The surface this nanobody covers on the glycine cleavage system H protein of Pentapetalae is built from strands, loops and a helical patch. It exposes a tyrosine and valines, bordered by mostly acidic side chains.

Target sequence: MALRLFASRAASRLGISLLPRSYATVVGDLKYTDSHEWVKVEGNSATIGITDHAQEHLGDVVYVELPEEGAAVSQGTAFGAVESVKASSDVNSPISGTVTEVNNEVGDSPGLVNSSPYEKGWIIKVDLSSSDELNSLMDADKYSKFCEEEDAKH

Starting nanobody: QVQLQESGGGLVQAGGSLRLSCTYSGQGFIILLMGWFRQAPGKERETVATIKMESGATQYADAVKGRFTISRDNAKDTVYLEMNSLKPEDTAVYYCASVIRSAGQPVQFNWGQGTQVTVSS

Here is the predicted structure of the unmutated complex.
């Protein structure tokens, strides 16, 4: 397992442990990756964003690199990026499929990733090519434990 | 590689005004966004204002809304920060930054050297 959490380097290495411990919000009906993306599946449509934990560690988001509608995405492969004052982070897809929607509001107002990571701050919607990939993702309880263990290592 | 040059900082009394300038230069990239950021002693660098270079869309930190204006002059390759109604808490080093894309490379942040703004009460 890769120990690299974000693309963050010197400035953010201890930032996770230096913040006041406000428990980052974890939403119970989502699936999560170890690179801090969430996915919500409704039928064959999947909505993808980054977690409250991720945005908190990134700080102020100033730019979101969005893919084109119709682009293919693959589980574990970057489809975009989030740039903040402190760091740059790839956004990896939790699942494979075809991009059906891109959140242009986040493109215009990147701070929605900080203020509304699970609602207005979604990044893409994907038409799933395989529902079996969801079985490899973490549920909320497992993700919460993963974040605690990750933060404790420093 | 983009080069950024800030100017216009200085000492000003509370309630006063300053205009910061950031001239950008270089070749082989597209500038996606320009912005002003600030860092007070002992604090983390924070966003002040940004402008998307294609659309002209702007964003502001809540602390500066209504007082600061970011703008650009494409003919002079310059981005400005007009700072009005300055407060002592605006005292910081102000950095110009750019988000750029070069062919075949990830998006990159590039920082200027910074210019000091000091607001006395």
């Amino acid at each position: 397992m890769a120990l690299r959490l974000f693309a963050s380097r010197a400035a953010s290495r201890l930032g996770i442990s230096l913040l006041p411990r406000s428990y980052a919000t974890v939403v119970g009906d989502l699936k999560y990756t170890d690179s801090h993306e969430w996915v919500k599946v409704e039928g064959n449509s999947a909505t993808i964003g980054i977690t409250d934990h991720a945005q908190e560690h990134l700080g102020d988001v100033v730019y979101v690199e969005l893919p084109e509608e119709g682009a293919a995405v693959s589980q574990g492969t970057a489809f975009g990026a989030v740039e903040s004052v402190k760091a740059s982070s790839d956004v990896n897809s939790p699942i494979s499929g075809t991009v059906t929607e891109v959140n242009n509001e986040v493109g215009d107002s990147p701070g929605l990733v900080n203020s509304s990571p699970y609602e207005k701050g979604w990044i893409i919607k994907v038409d799933l090519s395989s529902s079996d990939e969801l079985n490899s993702l973490m549920d909320a309880d497992k993700y919460s434990k993963f974040c605690e263990e990750e933060d404790a290592k420093h | 590689q983009v080069q950024l040059q800030e100017s216009g900082g200085g000492l000003v009394q509370a309630g006063g005004s300053l205009r910061l300038s950031c001239t950008y230069s270089g070749q082989g990239f597209i500038i996606l966004l320009m912005g002003w950021f600030r860092q007070a002693p002992g604090k983390e660098r924070e966003t002040v204002a940004t402008i998307k270079m294609e659309s002209g869309a702007t964003q502001y930190a809540d602390a500066v809304k209504g007082r600061f204006t970011i703008s650009r002059d494409n003919a002079k390759d310059t981005v400005y920060l007009e700072m009005n109604s300055l407060k002592p808490e605006d005292t910081a080093v102000y950095y110009c930054a750019s988000v750029i894309r070069s062919a075949g490379q990830p998006v990159q942040f590039n920082w200027g050297q910074g210019t000091q703004v000091t607001v006395s009460s």

Numbering is sequential along each chain, with no antibody scheme. All structures and changes in binding are predictions, not measurements. Each mutant is made from, and compared with, the best design so far, called the parent sequence.

## Mutant 1

Problem: In the binder's CDR3, R101 forms a salt bridge with target E65, and V107 rests on target E83. What does R101D+V107T do?

Solution: It is predicted to be deleterious and is dropped. No reliable complex emerges, but aspartate may be repelled by these glutamates.

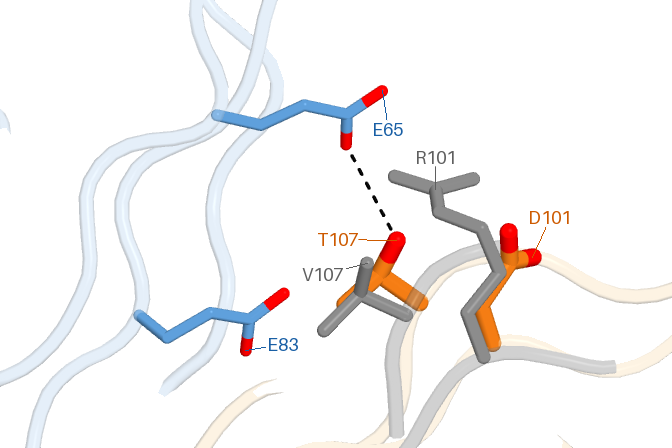
R101D+V107T near target E65 and E83, with old side chains gray, new ones orange and target residues blue. Dashes in these pictures mark polar contacts in a single prediction; only those that persist from model to model count as bonds in the text.

## Mutant 2

Problem: Binder V107 touches target E83, while F109, also in CDR3, covers target V62, E83 and S84. How does V107A+F109G fare?

Solution: It is predicted to bind far worse, with no dependable pose. Shrinking both side chains probably sacrifices packing, and glycine may loosen the loop.

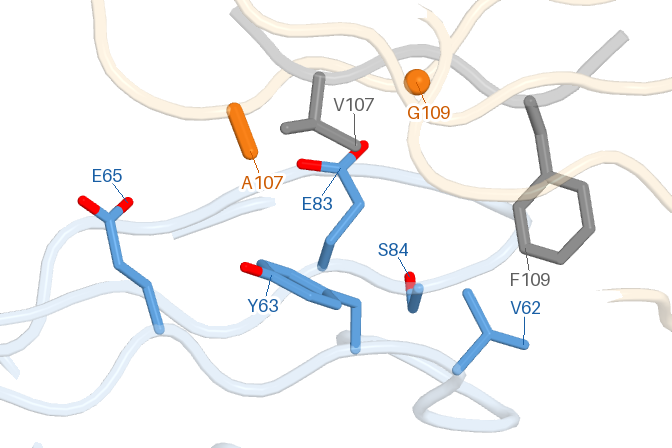
V107A+F109G beside target V62, E83 and S84.

## Mutant 3

Problem: CDR3's A103 has no steady partner, and F109 lies against target V62, E83 and S84. What follows from A103L+F109M?

Solution: The pair is predicted to be strongly beneficial and is carried forward. L103 also lacks a steady partner, and M109 retains only target V62. Elsewhere, binder T47 gains a hydrogen bond to target D60, and V107 reaches target E65. Flexible methionine may let its neighbours settle, though neither substitution is tested alone.

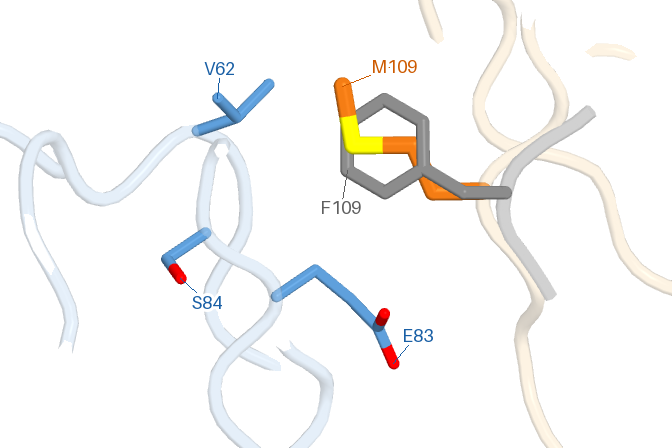
F109M with target V62, E83 and S84.

## Mutant 4

Problem: K52 in CDR2 hydrogen-bonds to the target's G107 backbone and pairs with its D108. V99 in CDR3 touches target Y63. What about K52R+V99Y?

Solution: It is predicted to destabilize the complex greatly. The pose is uncertain, but the larger side chains may crowd the interface.

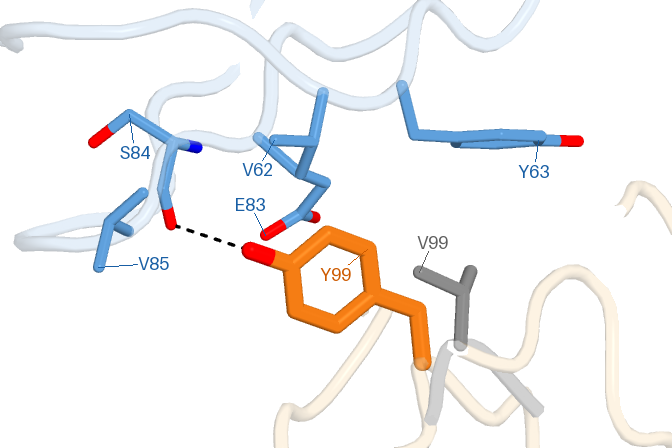
V99Y among target V62, Y63 and E83.

## Mutant 5

Problem: L32 in CDR1 leans on target Y63, while binder K52 engages target G107 and D108. How does L32D+K52G compare?

Solution: Predicted binding is much worse, and no convincing arrangement appears. Losing a nonpolar contact and a salt bridge together is a plausible cause.

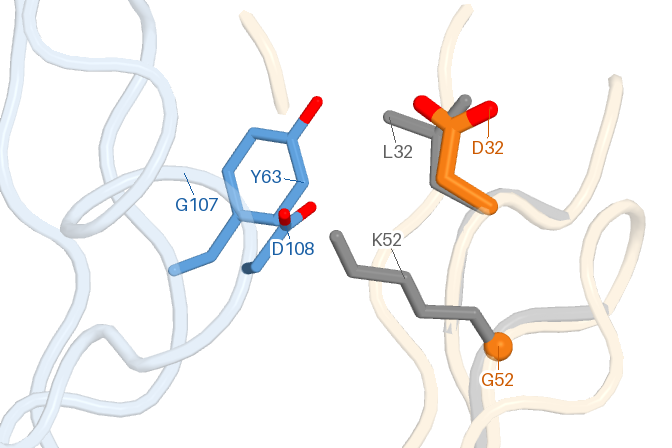
L32D+K52G laid onto the parent's pose, near target Y63, G107 and D108.

## Mutant 6

Problem: Binder L32 touches target Y63, L33 grazes target V62, and K52 bonds to target G107 and D108. What does L32P+L33A+K52Q bring?

Solution: It is predicted to bind better and becomes the parent sequence. P32 and A33 both meet target Y63. Q52 hydrogen-bonds to the target's V62 backbone and lies against its D108 and P110. In CDR2, T50 now touches target V62, while S55 and A57 engage target D108. The framework loses contacts to target D60, V85 and K86. A closer fit of CDR1 and CDR2 may outweigh those losses.

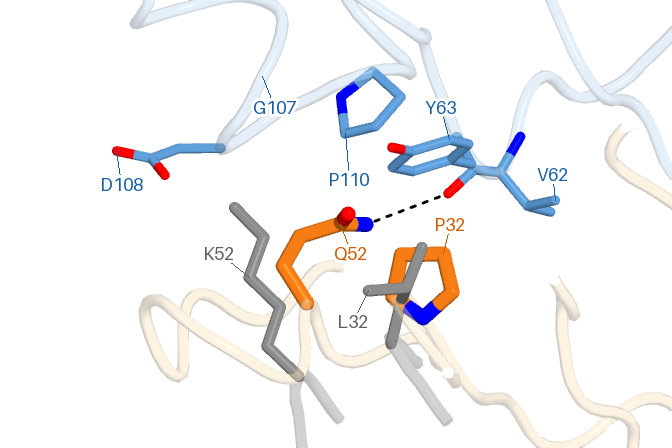
L32P+K52Q with target V62, Y63, D108 and P110.

## Mutant 7

Problem: Binder R101 pairs with target E65. What happens with R101Y alone?

Solution: The substitution is predicted to be highly deleterious, leaving no trustworthy pose. Tyrosine cannot form the salt bridge, which suggests that arginine's charge matters here.

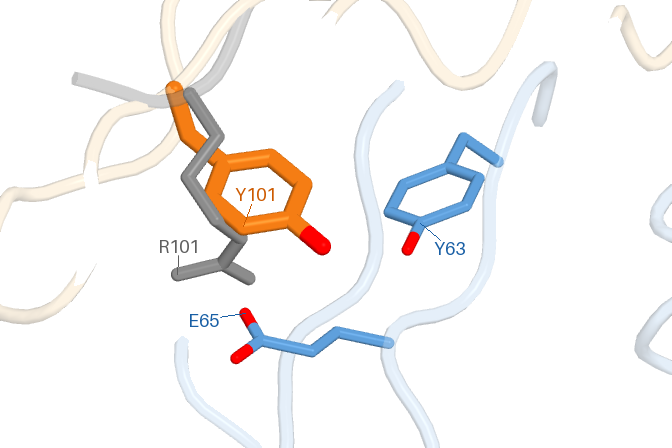
R101Y placed on the parent's pose, beside target Y63 and E65.

## Mutant 8

Problem: Binder V107 now sits against target Y63 and E83. What is the effect of V107K?

Solution: It is predicted to stabilize the complex and is kept. K107 forms salt bridges with target E65 and D90 and touches target A81, while binder R101 gains a bridge to target E83. A long, positive side chain appears to suit this acidic patch.

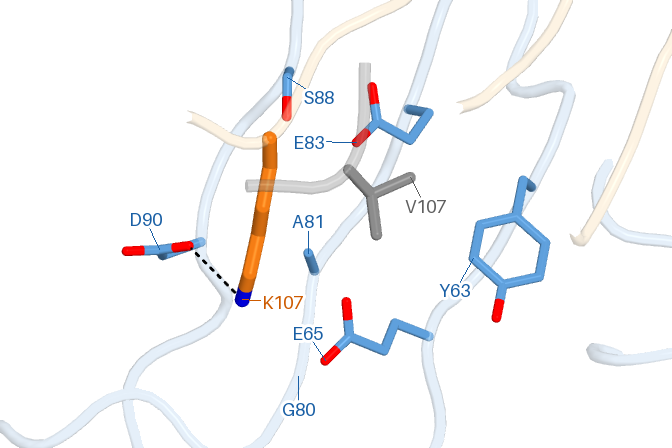
V107K amid target E65, A81, E83 and D90.

## Mutant 9

Problem: Q59 in CDR2 touches the target's S109 and hydrogen-bonds to its G111 backbone. Binder V99 meets target Y63 and E83, and K107 meets target E65, A81 and D90. How does Q59R+V99T+K107Y do?

Solution: It is predicted to bind far worse and cannot be placed reliably. Removing lysine's salt bridges may contribute, but the three effects cannot be separated.

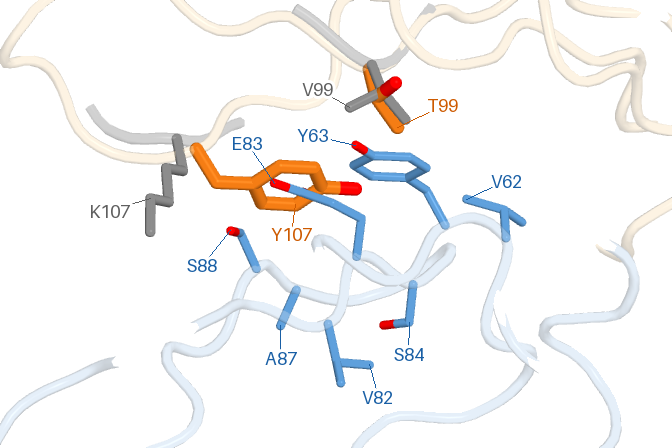
V99T+K107Y overlaid on the parent's pose, near target Y63, E83 and S88.

## Mutant 10

Problem: Neither S102 nor L103 in CDR3 holds a lasting contact with the target. What comes of S102P+L103R?

Solution: The pair is predicted to be beneficial and enters the parent sequence. R103 hydrogen-bonds to target S88 and forms a salt bridge with target D90. Binder K107 trades its contacts with target E65, A81 and D90 for a backbone-to-backbone hydrogen bond with target S88. P102 has no steady partner, but may stiffen the loop that presents the arginine.

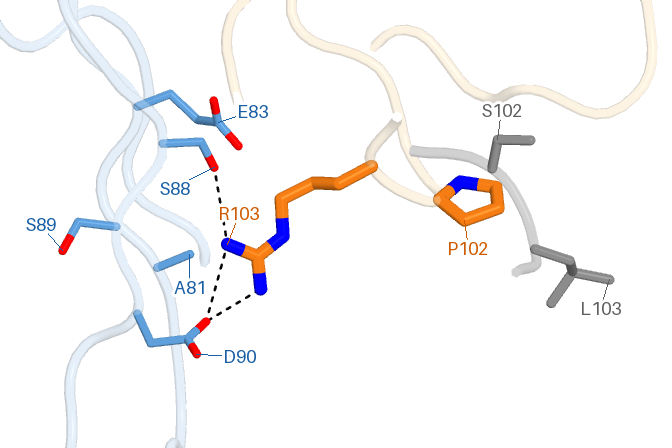
S102P+L103R near target S88 and D90, with the old binder laid onto the new pose.

## Mutant 11

Problem: Binder K107 shares a backbone hydrogen bond with target S88, and M109 touches target V62. Where does K107H+M109Y lead?

Solution: It is predicted to destabilize the complex severely. H107 contacts target Y63, E65 and E83, and Y109 spreads over target V62 and E83 through V85. However, binder R103 loses target S88 and D90, and the added packing apparently fails to compensate.

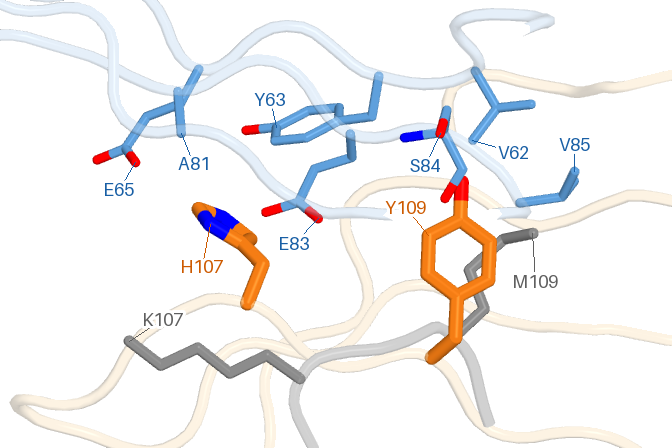
K107H+M109Y near target Y63, E83 and S84, with the old binder fitted to the new pose.

## Mutant 12

Problem: Binder P32 rests on target Y63, and R103 holds target S88 and D90. What should we expect from P32E+R103L?

Solution: Binding is predicted to be much worse. E32 still touches target Y63 and adds a hydrogen bond to it, but L103 has no steady partner. Binder R101 loses target E83, and K107 swaps target S88 for E65. Lost arginine contacts and added negative charge are both likely costs.

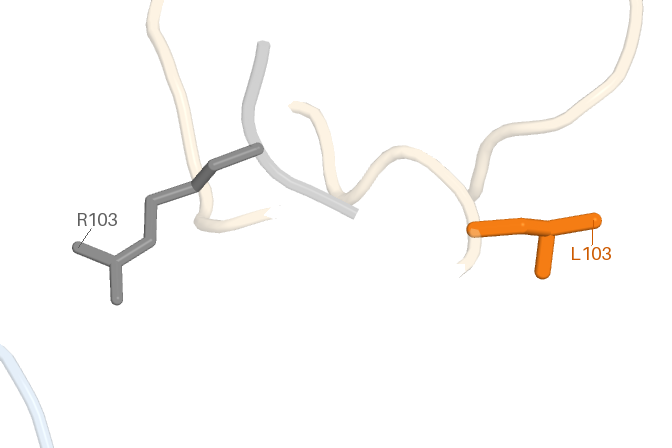
R103L with the old binder laid onto the new pose and no target residue close enough to draw.

## Mutant 13

Problem: Binder K107 bonds to the backbone of target S88, which neighbouring Q108 only brushes. How does K107S+Q108T fare?

Solution: It is predicted to be deleterious. S107 hydrogen-bonds to target E65, and both new residues contact target E83. Yet binder R101 loses its bridge to that same E83, and R103 its bond to target S88. The new contacts seem a poor exchange for the arginines' hold.

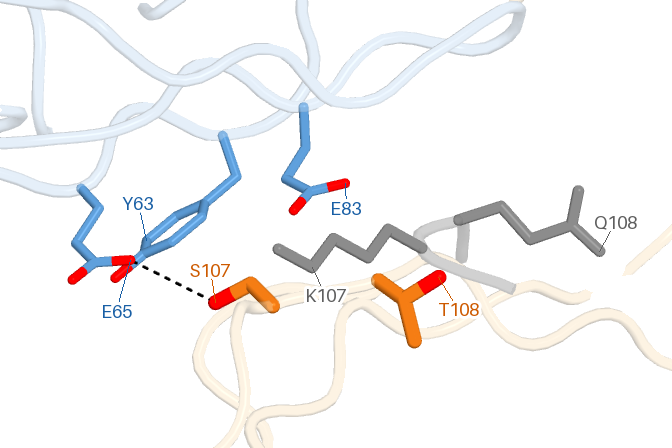
K107S+Q108T by target Y63, E65 and E83, with the old binder superposed on the new pose.

## Mutant 14

Problem: Binder P32 touches target Y63, A57 touches target D108, and R101 bridges target E65 and E83. What does P32T+A57V+R101K do?

Solution: It is predicted to bind far worse, with no credible pose to show why. Lysine keeps the charge but may not span both glutamates, and either other substitution could also be responsible.

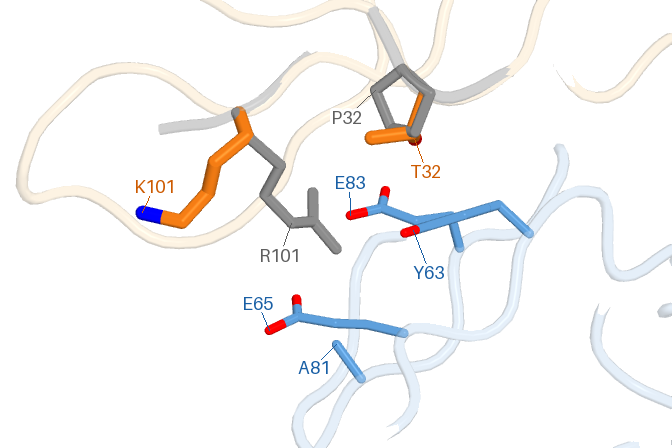
P32T+R101K set on the parent's pose, near target Y63, E65 and E83.

## Mutant 15

Problem: Binder P32 and V99 share target Y63, V99 also meets target E83, and R103 engages target S88 and D90. What about P32T+V99T+R103K?

Solution: The combination is predicted to be strongly deleterious, and its placement is unresolved. The threonines may be too polar for the tyrosine ring, or lysine may lack arginine's hydrogen-bonding reach.

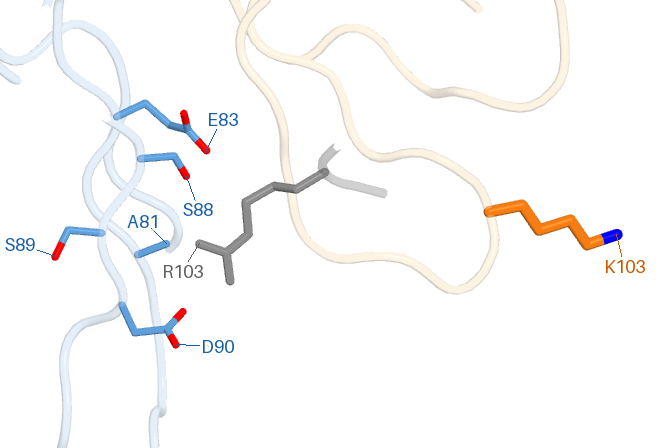
R103K laid onto the parent's pose, beside target S88 and D90.

## What this target wants

The best design is mutant 10, which carries L32P+L33A+K52Q+S102P+A103R+V107K+F109M and is predicted to bind far better than the start.

Final sequence: QVQLQESGGGLVQAGGSLRLSCTYSGQGFIIPAMGWFRQAPGKERETVATIQMESGATQYADAVKGRFTISRDNAKDTVYLEMNSLKPEDTAVYYCASVIRPRGQPKQMNWGQGTQVTVSS

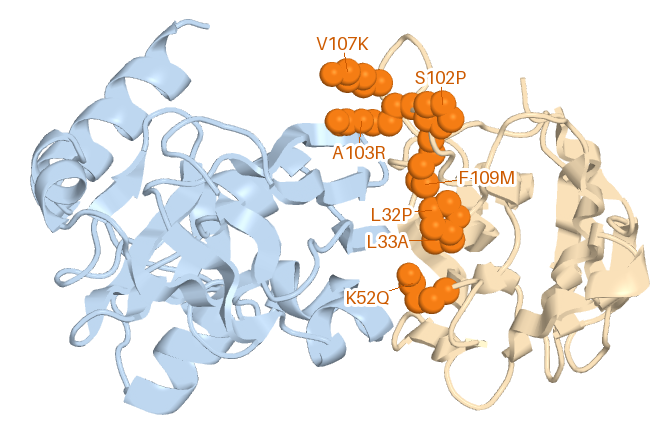
The final complex, with the target pale blue, the binder pale orange and side chains that differ from the start as orange spheres.

The predictions favor a nonpolar centre. Compact binder residues P32, A33 and V99 surround target Y63, while F37, T50, M109 and W111 cover the target's V62 and V85. Around this centre they favor neutral hydrogen-bonding groups: binder T47 at target D60, Q52 at the target's V62 backbone, and S55 and Q59 along the helical patch.

Facing target E65, E83 and D90, they favor a positive CDR3, with arginine at 101 and 103 and lysine at 107, although that lysine ends up contacting the target through its backbone. Only positions 101 and 107 are tested by single substitutions, so the other preferences are less certain.

The predictions argue against acidic residues at binder positions 32 and 101, glycine at 52 and 109, bulky or polar replacements at 99, and new contacts that come at the expense of the CDR3 arginines.